Engineer: The binder covers a patch of helix, sheet and loop on the ribonuclease P protein component from Pseudomonadota, where hydrophobic side chains lie among arginines and lysines.

The target sequence is: MSNHFGRHKRLLSASDYRVVFSGASLRAGQNEFLLLARSNNCGHHRLGLAVAKKHVRHATQRNRIKRGAREAFRHLPDSEPGLDIIFLTRPGAAKTSNDVYTRDLPRQLQRLCSKAAVQADTPS

The starting minibinder is: MITLKSFEKDGDFYSMFFEFDDGFTAAVLAQPFVDEDEPLLLILIFPNGEGDPEMFVVPDEGFSDEEIIDIVTDEVKEVYEEYQ

This is the structural model for those sequences.
Amino acid sequence: MSNHFGRHKRLLSASDYRVVFSGASLRAGQNEFLLLARSNNCGHHRLGLAVAKKHVRHATQRNRIKRGAREAFRHLPDSEPGLDIIFLTRPGAAKTSNDVYTRDLPRQLQRLCSKAAVQADTPS
Amino acid sequence: MITLKSFEKDGDFYSMFFEFDDGFTAAVLAQPFVDEDEPLLLILIFPNGEGDPEMFVVPDEGFSDEEIIDIVTDEVKEVYEEYQ
Repeated sequence: MSNHFGRHKRLLSASDYRVVFSGASLRAGQNEFLLLARSNNCGHHRLGLAVAKKHVRHATQRNRIKRGAREAFRHLPDSEPGLDIIFLTRPGAAKTSNDVYTRDLPRQLQRLCSKAAVQADTPS
Repeated sequence: MITLKSFEKDGDFYSMFFEFDDGFTAAVLAQPFVDEDEPLLLILIFPNGEGDPEMFVVPDEGFSDEEIIDIVTDEVKEVYEEYQ
């Protein structure tokens, strides 16, 4: 079940997003997107999406980006700690290629998980 | 008709809740956000409660609370129009 994407693997409410924005200690990104993350206590990763109309004018393209981001996340293996992750578009999203979501985003998601594992091993 | 049902400011974070006469709702989170050294106001609008928000980003020009409410209200109305 680790690669399945269900409602419990989503950030759903304004409160869910606020928790991440207020406590995010982890970032990864490039011209097309930014990932913000914080550790959670859910035992698995969760994903929230924020695609700006200003960055991606056409609704069909916004939906394509959301599907691409969800697909990349669906293939992210579970790891410790579980992360709440927000995917945000940047202005570079206007001219994105499929490689961004099939190659780059999976790499950046793994970088977040690696950073989180290092952070969790450091005593506070 | 749109009604601002609640407004909360905690530090730099704004939370708002709007209702329209036909039952459409919008929960809103707005906050300052710096990306690539650019100060921004980042606005997330959650239509009818939950799911993927609509995101709006404007340059942060040191808005007053009243200006934030005005900006957010305009963006909520745009989201509502898309749901018609």

How do the two meet?

Analyst: The binder lays its sheet across target Tyr17, Phe21 and Leu88, while its acidic residues pair with target Arg18, Lys53, Lys66, Arg70 and Arg90. All structures and binding effects here are computed, not measured.

Engineer: The first round is F46L/G51E. Binder Phe46 rests on target Ser13, Ala14 and Tyr17, and Gly51 shares a backbone hydrogen bond with target Leu12. What happens?

Analyst: The modelled interaction gets much weaker. Leu46 misses target Tyr17, and Glu51 gains a salt bridge to target Arg7 but loses the backbone bond. The new charge pair probably cannot replace that close fit.

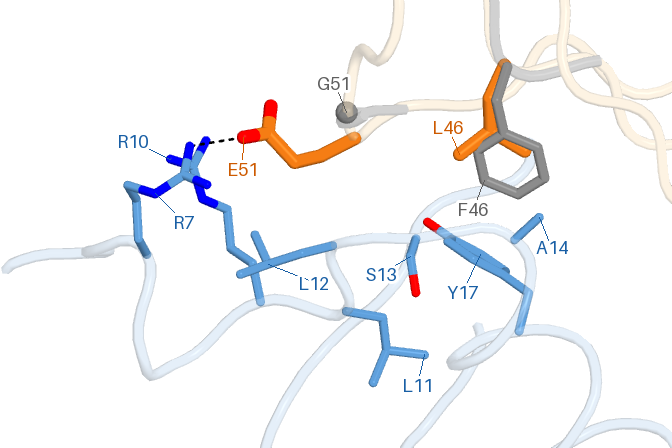
F46L/G51E near target Arg7, Leu12 and Tyr17, with old side chains gray, new ones orange and target residues blue. Throughout, dashed lines are the polar contacts of just the one model drawn; a bond that most other predictions lack is treated as absent in the text.

Engineer: What about F13R/S15P/D35K/E82Q? Binder Phe13 covers target Arg18, Phe21 and Ser22, and Ser15 grazes that arginine. Asp35 and Glu82 pair with target Arg90 and Lys53, respectively.

Analyst: That is predicted to be very harmful, and the binder has no reliable placement. Added positive charge facing a basic surface and a proline within a strand are both plausible causes.

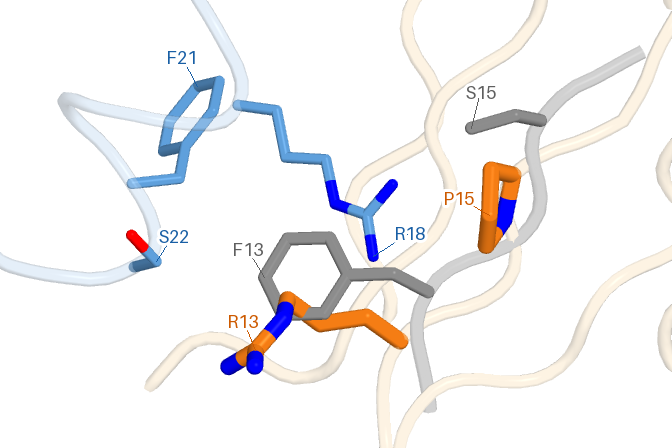
F13R/S15P beside target Arg18, Phe21 and Ser22.

Engineer: Next is L29I/Q31E/E50Q/V57I. Binder Leu29 contacts target Tyr17 and Arg18, Gln31 meets target Phe21, Glu50 pairs with target Arg7, and Val57 brushes target Lys54.

Analyst: Predicted affinity is lower. Ile29 keeps its partners, Glu31 pairs with target Arg18 and Ile57 reaches target Ala52, while Gln50 loses its salt bridge. Binder Phe13 and Phe33 both leave target Phe21, which may outweigh the gains.

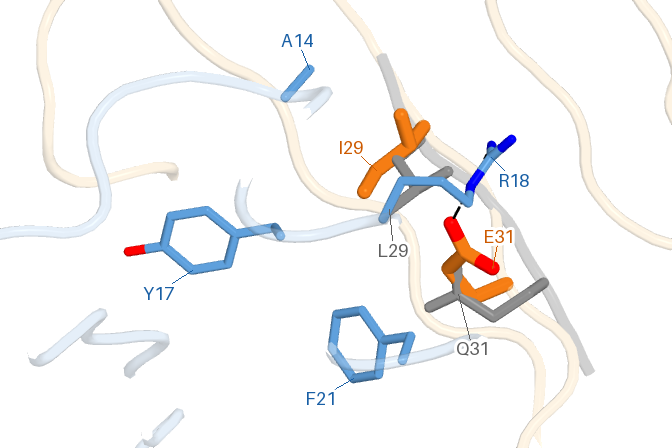
L29I/Q31E among target Ala14, Tyr17, Arg18 and Phe21.

Engineer: And A27T/E50R? Binder Ala27 skims target Ala14, while Glu50 touches target Leu12 besides pairing with Arg7.

Analyst: It is predicted to be neutral. Thr27 remains marginal, Arg50 makes no lasting contact, and binder Gly51 loses its backbone bond. The salt bridge seems dispensable, though a new contact between binder Leu29 and target Ala14 may compensate.

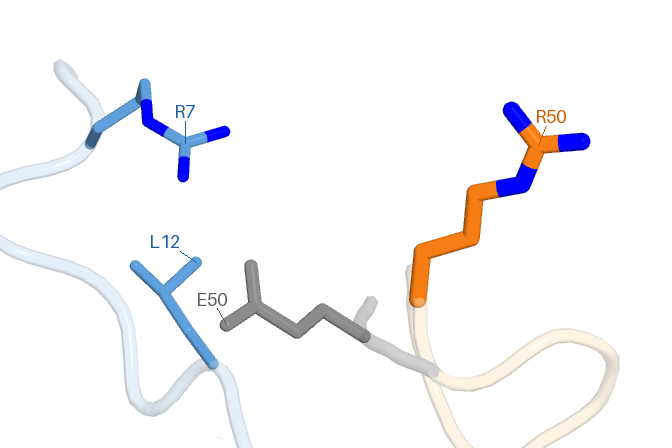
E50R near target Arg7 and Leu12.

Engineer: Consider Q31K/F33M/E36M/L42Y. Binder Gln31, Phe33 and Leu42 all touch target Phe21. Phe33 also reaches target Leu34 and Leu36, and Glu36 pairs with target Arg90.

Analyst: The modelled interaction gets stronger, and this becomes the baseline. Tyr42 spans target Phe21 and Leu88, Lys31 keeps target Phe21, Met33 keeps only target Leu36, and Met36 lies against target Arg90. Binder Glu8 replaces Asp10 as the partner of target Arg18. The tyrosine ring may fill the hydrophobic patch better, but no single mutation can be credited.

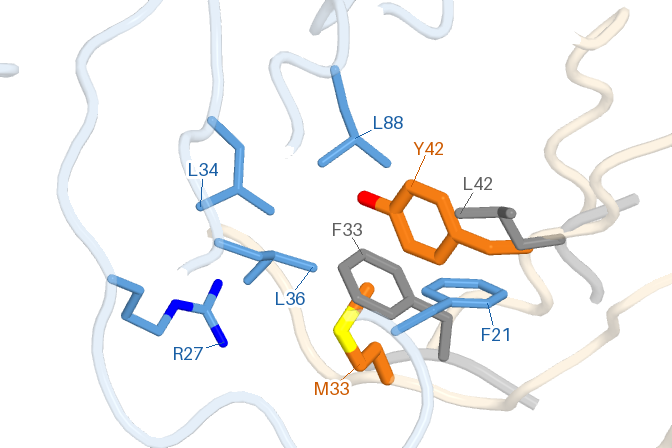
F33M/L42Y facing target Phe21, Leu34, Leu36 and Leu88.

Engineer: From there comes M16L/M33I/M36N/Y42I. Binder Met16 has no regular partner, and the others hold the contacts you just described.

Analyst: This is predicted to be strongly deleterious. Leu16 stays clear of the target, Ile33 and Asn36 make only glancing contacts, and Ile42 keeps target Phe21 without Leu88. Shortening several side chains together probably leaves the patch underfilled.

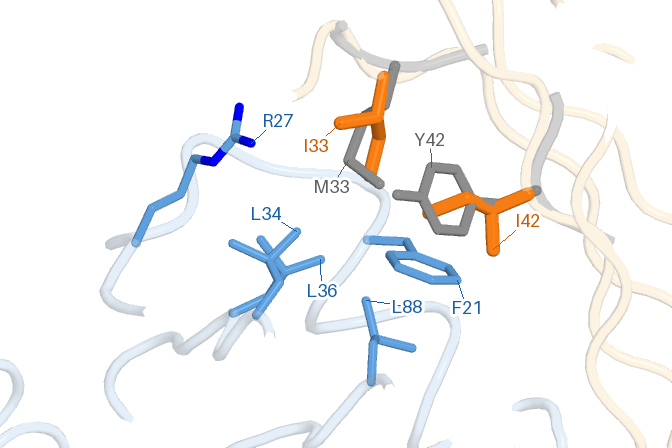
M33I/Y42I with target Phe21, Arg27, Leu36 and Leu88.

Engineer: How does F13M/V34I/Y42N/P53D fare? Binder Phe13 and Tyr42 flank target Phe21, Val34 makes a backbone hydrogen bond to target Arg27, and Pro53 sits against target Tyr17.

Analyst: Predicted affinity is far lower. Neither Met13 nor Asn42 holds target Phe21, and Ile34 loses the backbone bond. Asp53 hydrogen-bonds to target Tyr17, but binder Asp52 lets go of target Lys66. Uncovering the target's phenylalanine likely contributes.

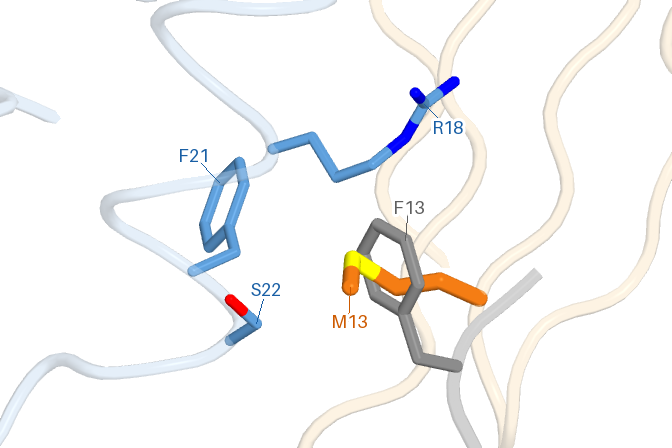
F13M beside target Arg18, Phe21 and Ser22.

Engineer: Now A27T/K31R/F46E/M55R. Binder Ala27 and Phe46 lie by target Ala14, Lys31 touches target Phe21, and Met55 nestles among target Ala50, Val51, Ala52 and Leu88.

Analyst: The set is predicted to be severely harmful, with no trustworthy arrangement of the complex. Glu46 and Arg55 put charges at largely nonpolar contacts, where shedding water would presumably be costly.

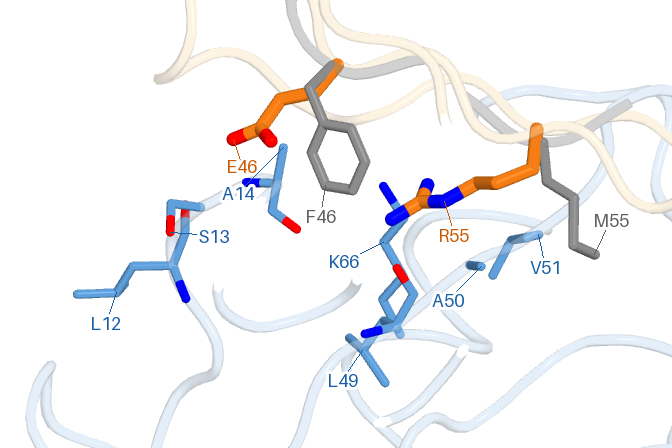
M55R/F46E laid onto the earlier design's pose, near target Ala14, Ala50, Val51 and Lys66.

Engineer: Take E8D/M36W/Y42W/V57Q. Binder Glu8 pairs with target Arg18, Met36 leans on target Arg90, Tyr42 bridges target Phe21 and Leu88, and Val57 skims target Lys54 and His55.

Analyst: The modelled interaction gets weaker. Yet Asp8 and both tryptophans retain their partners, Trp42 adds target Leu34, and Gln57 hydrogen-bonds to target His55. The contacts do not explain the decline.

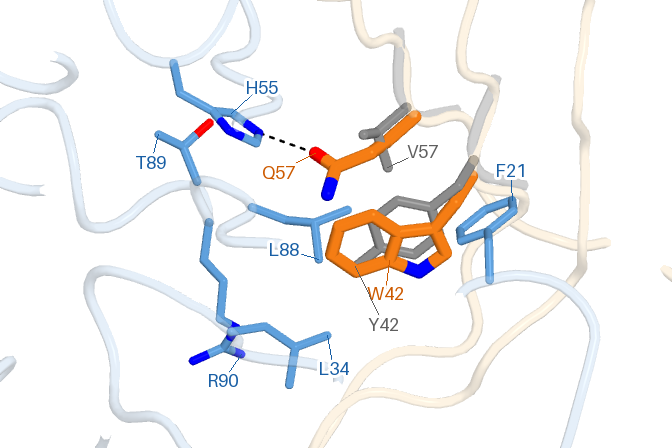
Y42W/V57Q with target Phe21, Leu34, His55 and Leu88.

Engineer: What of D35W/F46A? Binder Asp35 forms salt bridges with target Arg27 and Arg90, and Phe46 covers target Ser13, Ala14 and Tyr17.

Analyst: The pair is predicted to be deleterious. Trp35 spreads over target Arg27, Ala28, Gly29, Leu34 and Arg90 and adds hydrogen bonds, while Ala46 loses touch with the target. That new surface apparently cannot repay the missing ring and charge pairs.

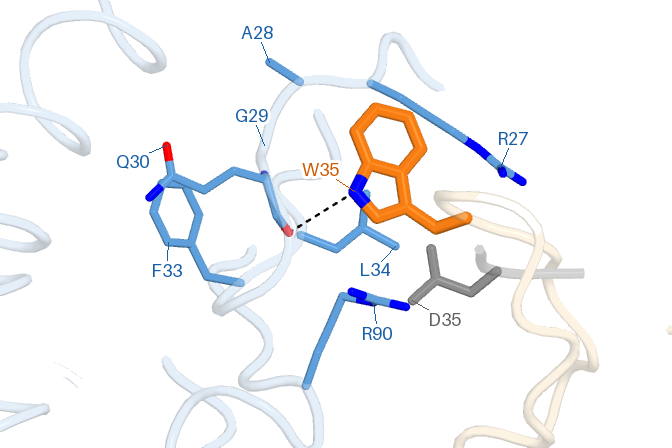
D35W among target Arg27, Gln30, Leu34 and Arg90.

Engineer: Then Y42I/M55I, changing two binder residues that share target Leu88. Tyr42 also meets target Phe21, and Met55 the target stretch from Ala50 to Ala52.

Analyst: Predicted affinity is much lower. Ile55 keeps its neighbours and adds a backbone bond to target Lys53, but Ile42 only brushes target Leu88. Binder Leu29 also leaves target Phe21, and Asp52 loses target Lys66. The branched pair may seat the sheet differently.

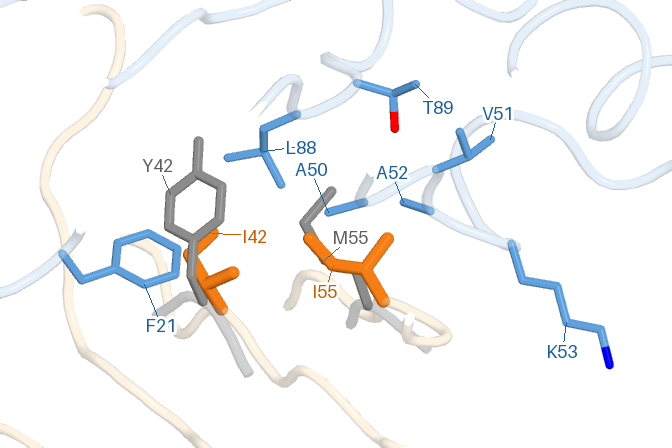
M55I/Y42I near target Phe21, Ala50, Ala52, Lys53 and Leu88.

Engineer: How about M33S/Y42W? Binder Met33 touches target Leu36, next to where Tyr42 meets target Phe21 and Leu88.

Analyst: The modelled interaction weakens sharply. Trp42 keeps both partners and adds target Leu34 and Leu36, while Ser33 loses contact. A small polar residue may suit this greasy spot poorly, though tryptophan also appeared in an earlier setback.

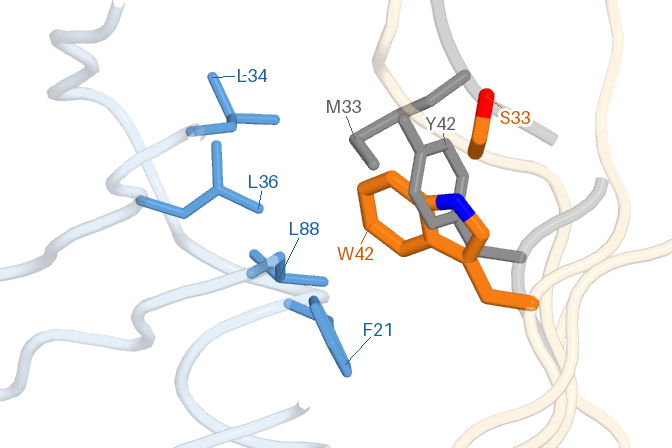
Y42W/M33S facing target Phe21, Leu34, Leu36 and Leu88.

Engineer: Y42P/F46Y changes the binder's ring at target Phe21 and Leu88, and its ring at target Ser13, Ala14 and Tyr17. What follows?

Analyst: It is predicted to be very harmful. Pro42 makes no stable contact, while Tyr46 keeps target Ala14 and Tyr17 but not Ser13. Proline lacks a backbone amide hydrogen and may disturb the strand, so this says little about the tyrosine itself.

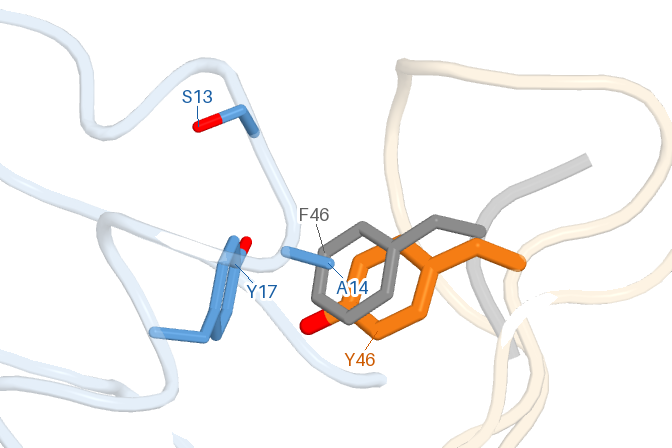
F46Y beside target Ser13, Ala14 and Tyr17.

Engineer: And P32R/V34T/M36G/Y42I? Binder Pro32 has no consistent partner, Val34 bonds through its backbone to target Arg27, Met36 meets target Arg90, and Tyr42 spans target Phe21 and Leu88.

Analyst: This is predicted to be harmless, though no improvement. Arg32 and Gly36 stay out of contact, Thr34 preserves the backbone bond, and Ile42 holds only target Phe21. Binder Lys31 gains hydrogen bonds to the target backbone at Phe21 and Gly23, perhaps offsetting the losses. The cost of replacing Tyr42 seems to depend on its neighbours.

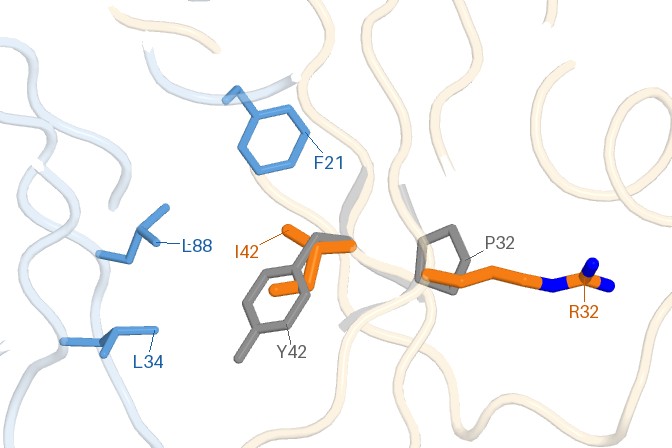
Y42I/P32R with target Phe21, Leu34 and Leu88.

Engineer: Next, F13N/G49F. Binder Phe13 lies across target Arg18, Phe21 and Ser22, and Gly49 grazes target Leu12 and Ser13.

Analyst: Predicted affinity is essentially unchanged. Asn13 retains only target Ser22, Phe49 finds no partner, and binder Asp52 regains contact with target Leu49. The ring at binder position 13 therefore looks replaceable, and its loss alone is unlikely to explain the earlier declines.

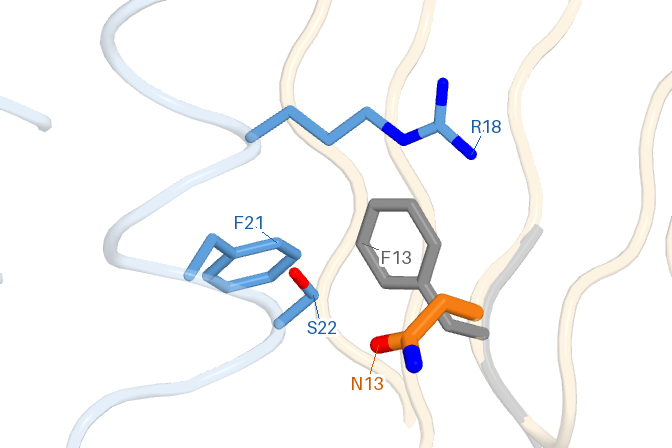
F13N near target Arg18, Phe21 and Ser22.

Engineer: What does F46M/V57L do? Binder Phe46 sits over target Ser13, Ala14 and Tyr17, with Val57 just reaching target Lys54 and His55.

Analyst: It is predicted to be deleterious. Met46 keeps the same partners, and Leu57 settles against target His55 and Pro91. A flexible chain may fit less snugly than a flat ring, but the contacts show no clear cause.

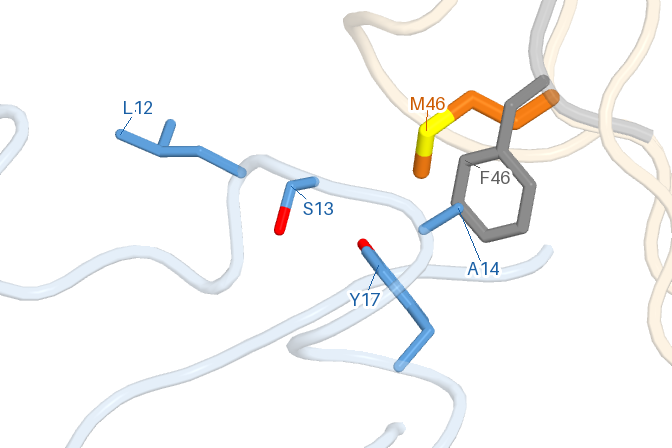
F46M beside target Leu12, Ser13, Ala14 and Tyr17.

Engineer: M36E/Y42L restores two starting residues, replacing binder Met36 at target Arg90 and Tyr42 at target Phe21 and Leu88. Which way does it go?

Analyst: The modelled interaction gets weaker. Glu36 recovers its salt bridge, but Leu42 reaches only target Phe21. This suggests that binder Met36 and Tyr42, as a pair, contribute to the earlier gain.

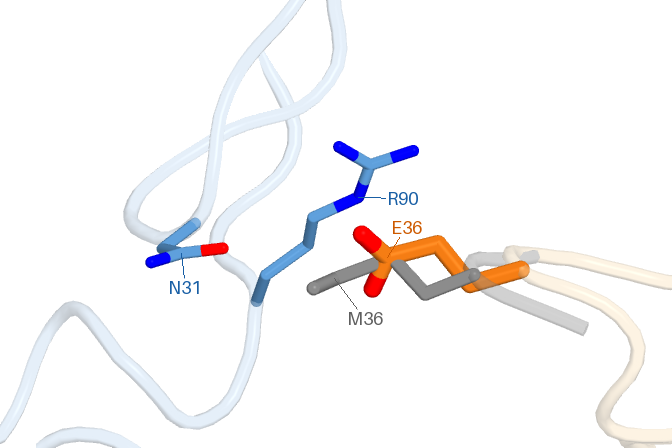
M36E near target Asn31 and Arg90.

Engineer: And S15A/N48Y? In the baseline, binder Ser15 hydrogen-bonds to target Arg18, and Asn48 has no lasting contact.

Analyst: That is predicted to be beneficial, and it becomes the baseline. Ala15 merely skims target Arg18, and Tyr48 has no regular partner. However, binder Gly49 gains a backbone hydrogen bond with target Ala14, and Met55 reaches target Thr89. The benefit may be indirect, through a better seated loop.

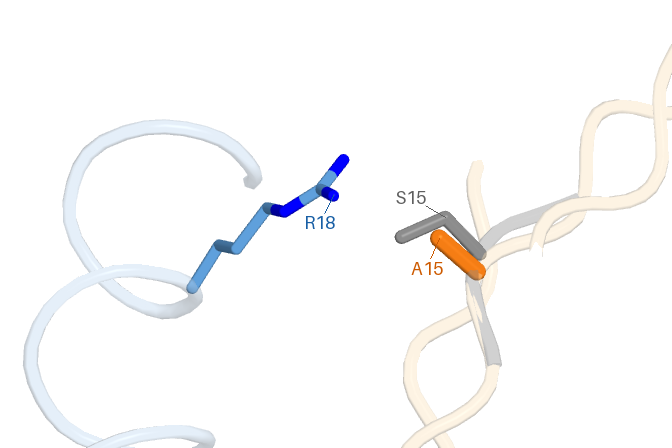
S15A beside target Arg18.

Engineer: Which design comes out best overall?

Analyst: The one carrying S15A/Q31K/F33M/E36M/L42Y/N48Y. Its predicted affinity is far higher than the starting binder's, and its interface is modelled with confidence.

Its sequence is: MITLKSFEKDGDFYAMFFEFDDGFTAAVLAKPMVDMDEPLLYILIFPYGEGDPEMFVVPDEGFSDEEIIDIVTDEVKEVYEEYQ

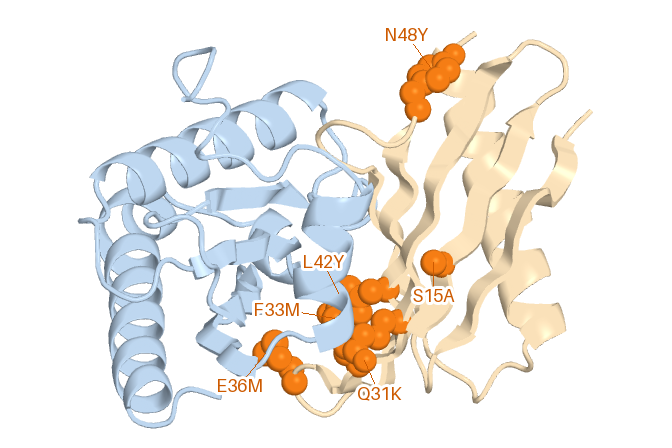
The whole final complex, with the target pale blue, the binder pale orange and side chains that differ from the start as orange spheres.

Engineer: So what does this target want from a binder?

Analyst: The predictions favor a well-fitted hydrophobic centre. On the binder, that means Phe46 over target Ala14 and Tyr17, Tyr42 across target Phe21 and Leu88, and Leu29 and Leu44 beside target Phe21. Flexible methionines suit binder position 33, at target Leu36, and position 55, at target Ala50, Ala52 and Leu88.

Around that centre, the best design bonds the backbones of binder Gly49 and Gly51 to target Ala14 and Leu12. Its acids meet the basic rim: binder Glu8 with target Arg18, Asp35 with target Arg90, Asp52 with target Lys66 and Arg70, and Glu82 with target Lys53. Binder positions 13, 36 and 50 appear more tolerant.

The predictions disfavor charges or small polar residues in the centre, prolines in the contacting strands, and trading a fitted side chain for extra bulk or another salt bridge. Because the mutations come in groups, these preferences are inferences, best supported where they recur, as with keeping binder Phe46.